Client: The target is a PadR N-terminal domain-containing transcription regulator from Haloarcula: MRTDKIMTPESGIWIDRMYDVNSFKRDMMVVIAGMDSPMGTELTAELQEYYSEEITVGRVYPQLDDLVAKGLIKKKAKNGRENEYQLTKRGVRELQAHRDWEDKYLAPISELSP

The starting design is an 85-residue minibinder: GYYFYYGYNGGKMSAEGLLGLLAYARDETLEVARTSPPDELKEYLENTREHLREKYEKNAAVVNAEIRRRYEEVMALIEELLAAQ

Computed backbone of the complex, before any changes:
């Protein structure tokens, strides 16, 4: 089974693009979007405030590399040892599409809206 | 996926992991080129070029002739697509 992820226009919208991103990676993308180019240690600390279990750099960095390989985030050297992370334009579009998909199904209970 | 490599070790990859990354990057580069607007494609190509270069250089110890050939092929593809921008 390869990666595919063939998204077809006929199946509707744009939702399939996030299907091979687990909930932890999605949360990482959300936090990256809300922070100003966080370093991996800053991202780890922010995630730790949300998650009840321990969040280690050993769990975080491989998943950042996966998101980079998928083209959903980019990293930029901040100095010789540290990187900053941002969503790519593709990452923004994919995350927004996922939010739109959620809103479609959450519409009947829209009293949860901000 | 192909990002599955022998144990995370400060960003070091097995030979199999590096081959998997290169294969994934080639396929995804072709898919992004077919499906994405020009600005997303350019950003993808620039970021992927840097990511692959970093992993290739940091994992020189596992590079063999097959890995080198595949790296050169995918980097050439990326450069061709960038030149077409």
């Amino acid at each position: 089974m390869r990666t595919d992820k063939i998204m077809t226009p006929e199946s509707g919208i744009w939702i399939d693009r996030m299907y091979d991103v687990n909930s932890f990676k999605r949360d990482m993308m959300v936090v990256i979007a809300g922070m100003d180019s966080p370093m991996g240690t800053e991202l780890t600390a922010e995630l730790q405030e949300y998650y009840s279990e321990e969040i280690t750099v050993g769990r975080v960095y491989p998943q950042l590399d996966d998101l980079v390989a998928k083209g959903l985030i980019k990293k930029k050297a901040k100095n010789g040892r540290e990187n900053e992370y941002q969503l790519t334009k593709r990452g923004v579009r994919e995350l927004q599409a996922h939010r739109d998909w959620e809103d479609k199904y959450l519409a009947p209970i829209s009293e949860l809206s901000p | 996926g192909y990002y599955f490599y022998y144990g995370y070790n400060g960003g070091k990859m097995s030979a199999e992991g590096l081959l998997g990354l290169l294969a994934y990057a080639r396929d995804e580069t072709l898919e992004v080129a077919r499906t994405s607007p020009p600005d997303e494609l350019k950003e993808y190509l620039e970021n992927t070029r840097e990511h692959l270069r970093e992993k290739y250089e940091k994992n020189a110890a596992v590079v063999n002739a097959e890995i080198r050939r595949r790296y050169e092929e995918v980097m050439a593809l990326i450069e061709e697509l960038l030149a077409a921008q």

Where do they meet?

Consultant: Mainly along binder helix 3, which faces target residues Asp65 to Lys75 and Thr88 to Arg93, a surface rich in lysine and arginine. Helix 2 also contributes. All structures and binding effects here are computed, not measured.

Client: Each step alters the parent, the best binder so far. Binder Asp39 forms a salt bridge with target Lys89. Does the swap Asp39Trp weaken or strengthen the association?

Consultant: It is predicted to weaken it greatly, leaving no reliable pose. Losing the charge pair, adding bulk, or both may be responsible.

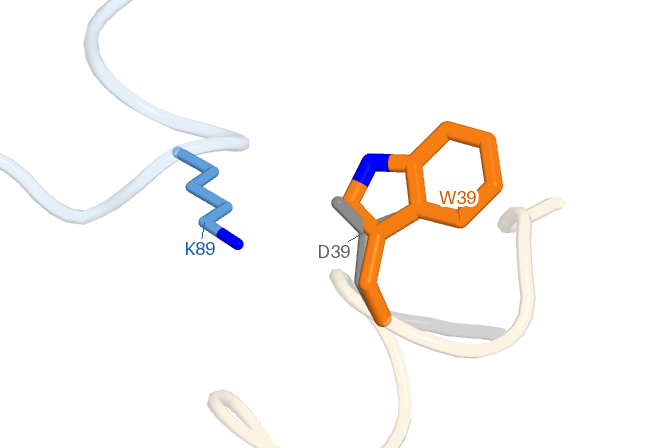
Asp39Trp overlaid on the parent's pose near target Lys89, with the old side chain gray, the new one orange and target residues blue. These views use one predicted model apiece and draw its polar contacts as dashes; the text goes by what most predictions agree on, which may be fewer bonds.

Client: Binder Tyr44 rests on target Gly71. Is Tyr44Phe a gain or a loss?

Consultant: A predicted gain, and it becomes the parent. The pose shifts, but the ring still covers that glycine. This spot probably suits a nonpolar ring with no hydroxyl to bury.

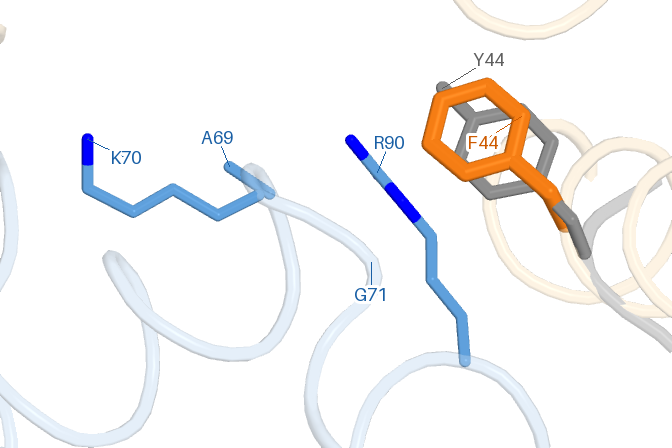
Tyr44Phe beside target Ala69, Lys70, Gly71 and Arg90.

Client: Glu28, on helix 2, pairs with target Arg90. How would you classify Glu28Leu?

Consultant: Affinity-enhancing in the model, so it is kept. The binder resettles, with Leu28 against target Lys70 and Val32 against target Arg90. Packing on those residues' hydrocarbon stems may outweigh the lost salt bridge.

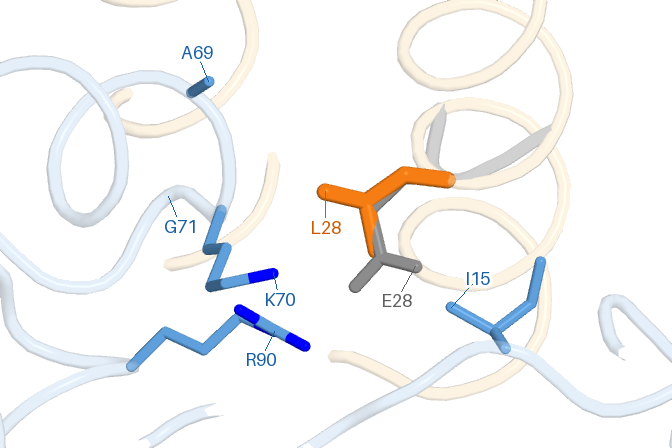
Glu28Leu near target Lys70 and Arg90, with the old binder overlaid on the new pose.

Client: Ala33, also on helix 2, has no lasting target contact. Does Ala33Lys weaken or strengthen binding?

Consultant: Neither, by prediction, so the parent stays. The pose moves, but the lysine finds no steady partner either.

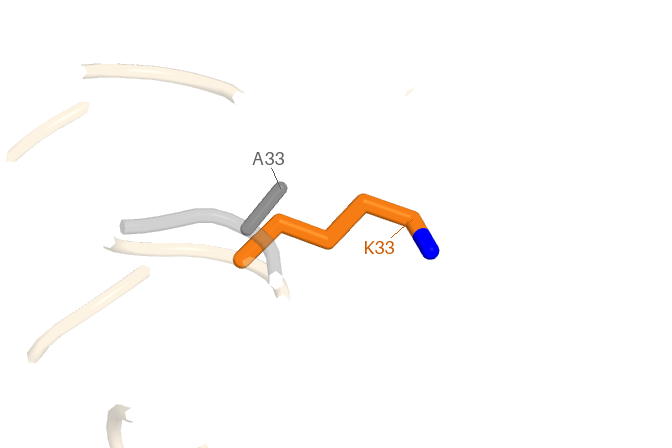
Ala33Lys, with no target residue close enough to draw.

Client: Gly1, at the binder's tip, also lacks a steady contact. Is Gly1Gln a gain or a loss?

Consultant: A computed wash, and it is not kept. Despite a shift in pose, glutamine does not engage the target.

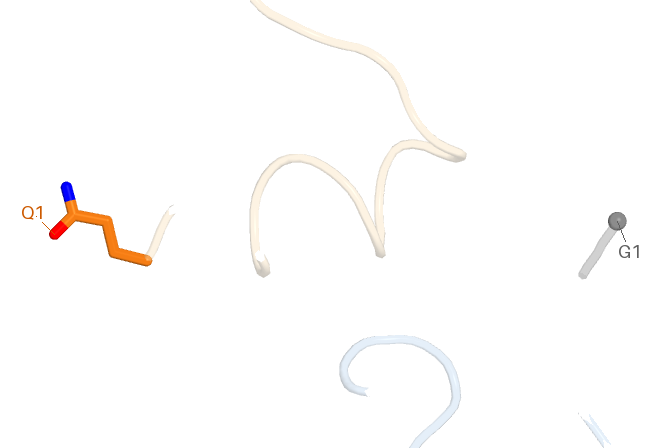
Gly1Gln, with the old binder overlaid on the new pose and no target residue nearby.

Client: Classify Gly1Gln/Val32Leu/Ala33Lys/Leu41Phe. Of the old residues, only Val32 consistently touches the target, at Arg90.

Consultant: Predicted to enhance affinity, so all four carry forward. Leu32 keeps that contact, and the shifted pose brings binder Tyr24 onto target Ala69. The other three, including Phe41 on helix 3, make no steady contact. Fuller packing by leucine is plausible, but neither it nor Phe41 is tested alone.

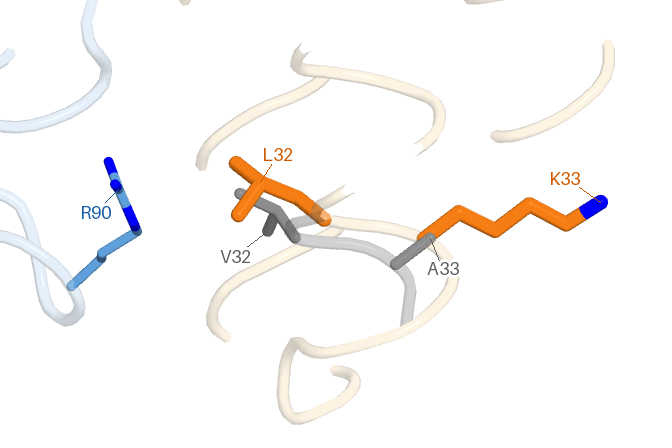
Val32Leu and Ala33Lys with target Arg90.

Client: Binder Phe44 covers target Gly71. Does Phe44Asn weaken or strengthen the association?

Consultant: It weakens it in the model and is dropped. Asparagine only grazes target Gly71 and Arg90, and binder Tyr24 leaves target Ala69. A small polar group apparently cannot replace the ring's packing.

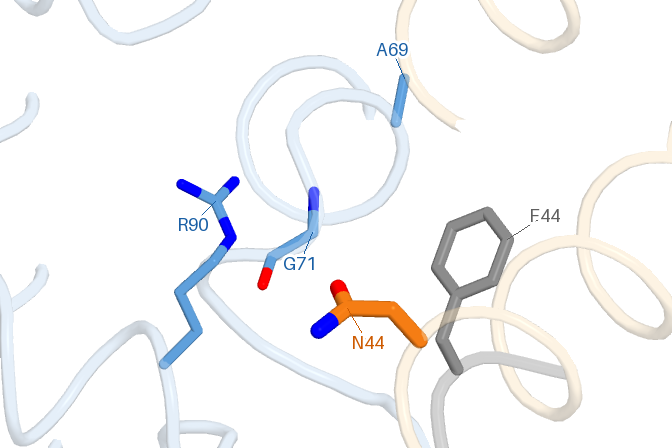
Phe44Asn beside target Ala69, Gly71 and Arg90.

Client: Take Asn9Tyr/Leu21Val/Glu40Met/Phe44Pro. Loop residue Asn9 has no steady partner, Leu21 brushes target Ala69, and Phe44 covers target Gly71. Glu40 lies against target Lys89 and Arg90 and pairs with Arg93. Gain or loss?

Consultant: A large predicted loss, with no dependable pose, so the parent stands. Proline may disrupt helix 3 and methionine cannot form the salt bridge, but their effects are not separated.

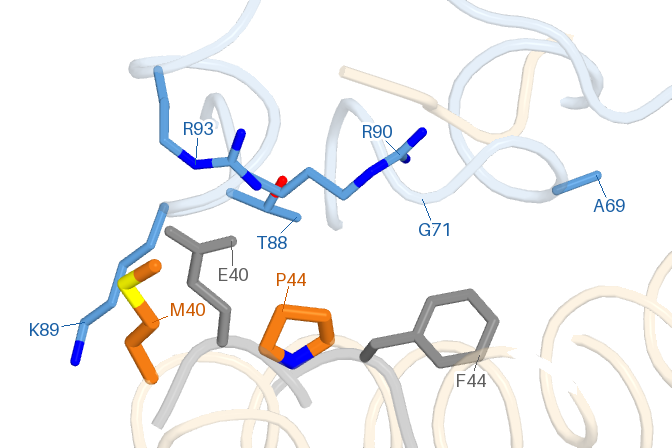
Glu40Met and Phe44Pro overlaid on the parent's pose near target Gly71, Lys89, Arg90 and Arg93.

Client: Classify Asn9Tyr/Leu18Met/Leu28Met/His51Phe. Binder Asn9 and Leu18 lack steady contacts, Leu28 touches target Ile15 and Lys70, and His51, on helix 3, touches target Asp65, Val68 and Ala69.

Consultant: Neutral as modelled, and not adopted. Met28 meets target Lys70 and the target's own Met18, Phe51 keeps histidine's partners, and the other two stay unengaged. Similar packing seems to be preserved, though opposing effects could cancel.

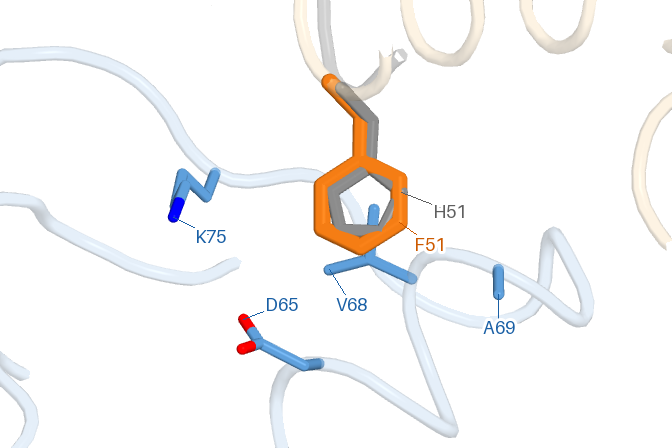
His51Phe beside target Asp65, Val68, Ala69 and Lys75.

Client: Binder Glu40 bridges to target Arg93. Does Glu40Gln alone weaken or strengthen binding?

Consultant: It sharply weakens predicted binding and is discarded. No trustworthy pose emerges. Glutamine has nearly the same shape, which points to the negative charge as essential.

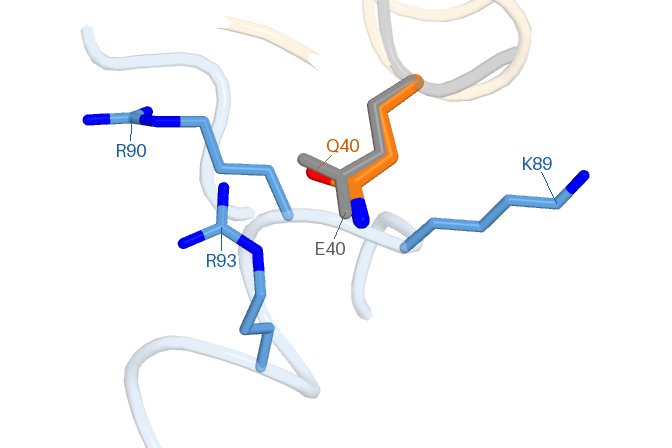
Glu40Gln overlaid on the parent's pose near target Lys89, Arg90 and Arg93.

Client: Asn47, on helix 3, lies against target Lys74. Is Asn47Glu a gain or a loss?

Consultant: A heavy computed loss, so asparagine stays. The binder cannot be placed with confidence. An acid beside lysine looks attractive, but the longer, charged side chain may not fit here.

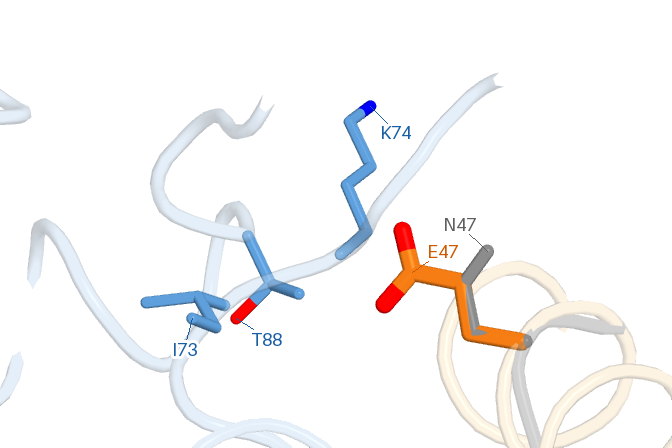
Asn47Glu overlaid on the parent's pose near target Ile73, Lys74 and Thr88.

Client: Binder His51 sits on target Asp65, Val68 and Ala69. How would you classify His51Trp?

Consultant: Strongly affinity-reducing by prediction, and rejected. Tryptophan touches the same residues, but the pose moves and binder Tyr24 loses target Lys70. Since phenylalanine seems tolerated, the double ring may simply be too large.

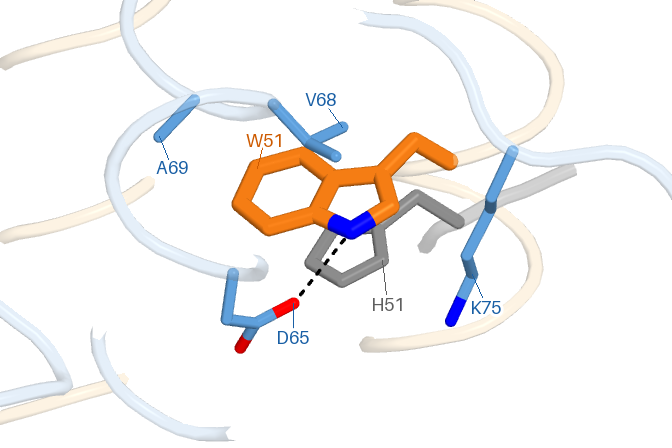
His51Trp beside target Asp65, Val68, Ala69 and Lys75.

Client: Asp27, on helix 2, just brushes target Ile15. Does Asp27Arg weaken or strengthen the association?

Consultant: It is expected to do neither, so the parent remains. Arginine reaches target Ile13 in a shifted pose, but this peripheral contact seems to add little.

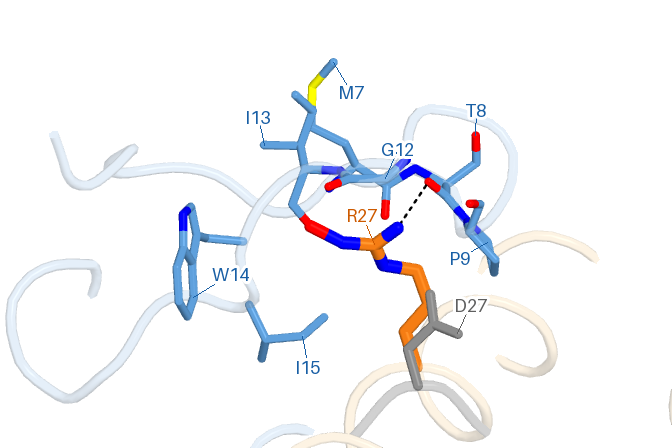
Asp27Arg near target Ile13, Trp14 and Ile15.

Client: Consider Asn9Gly/Leu28Ser/Asp39Lys/Glu43Phe. Asn9 has no steady partner, Leu28 touches target Ile15 and Lys70, and Asp39 pairs with target Lys89. Glu43 bridges to target Lys74, rests on Thr88 and hydrogen-bonds to the Lys89 backbone. Gain or loss?

Consultant: A severe predicted loss, with no credible pose, and nothing is kept. Removing two acids and a nonpolar contact while setting lysine against lysine probably hurts, though no single swap can be blamed.

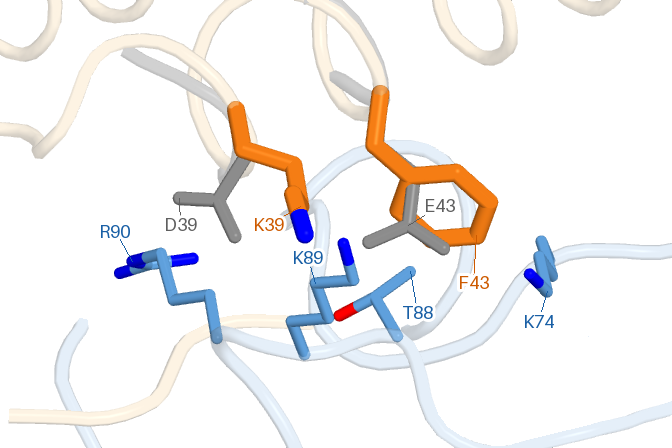
Glu43Phe and Asp39Lys overlaid on the parent's pose near target Lys74, Thr88 and Lys89.

Client: Tyr24, on helix 2, lies against target Ile15, Ala69 and Lys70. Classify Tyr24Trp.

Consultant: Affinity-reducing in the model, so tyrosine stays. Tryptophan keeps target Ala69 and Lys70 but loses Ile15, while binder Leu28 picks up target Tyr19. The larger ring may push the helix into a poorer fit.

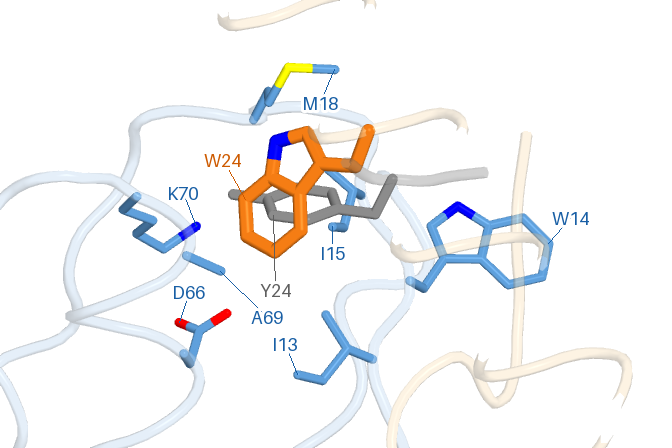
Tyr24Trp near target Ile15, Ala69 and Lys70.

Client: Tyr24Trp/Asp39Trp/Glu43Thr/Asn47Asp replaces that same tyrosine, the acids paired with target Lys89 and Lys74, and the asparagine resting on Lys74. Does it weaken or strengthen binding?

Consultant: It greatly weakens predicted binding, yields no reliable pose and is set aside. Tyr24Trp and Asp39Trp are each unfavorable alone, so they likely contribute. The share of the other two is unknown.

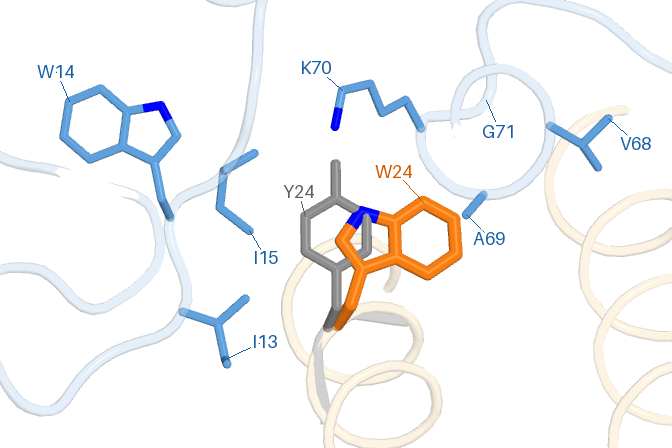
Tyr24Trp from the combined variant, overlaid on the parent's pose near target Ile15, Ala69 and Lys70.

Client: Which design is best overall?

Consultant: The one carrying Gly1Gln/Glu28Leu/Val32Leu/Ala33Lys/Leu41Phe/Tyr44Phe. It is predicted to bind far better than the start, with a confidently modelled interface: QYYFYYGYNGGKMSAEGLLGLLAYARDLTLELKRTSPPDEFKEFLENTREHLREKYEKNAAVVNAEIRRRYEEVMALIEELLAAQ

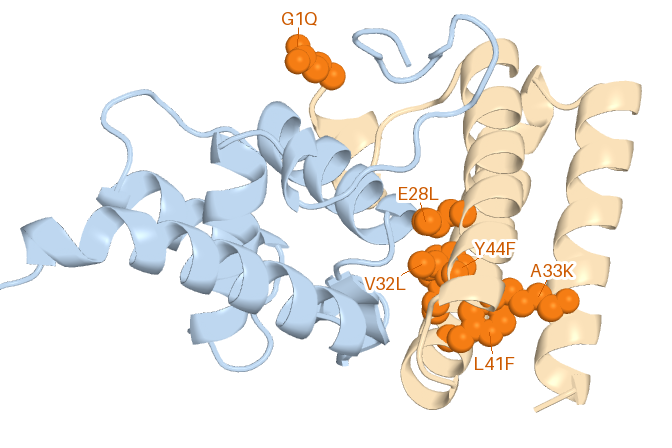
The final complex, with the target pale blue, the binder pale orange and side chains that differ from the start as orange spheres.

Client: What does this target want from a binder?

Consultant: The predictions favor acids on helix 3 facing the target's basic residues: Glu40 for Arg93 most clearly, Asp39 for Lys89, and probably Glu43 for Lys74. Binder Glu54 and Lys55 also pair with target Lys75 and Asp65, though no step tests them.

Beside these charges, they favor snug packing: Phe44 over target Gly71, Leu28 and Tyr24 against target Ile15 and Lys70, and possibly Leu32 on target Arg90. Binder position 47 prefers asparagine to glutamate, and 51 suits a single ring.

They argue against neutralizing Glu40, placing tryptophan at 24, 39 or 51, or putting a small polar residue at 44. Nor does every nearby positive charge call for an acid, as positions 28 and 47 suggest.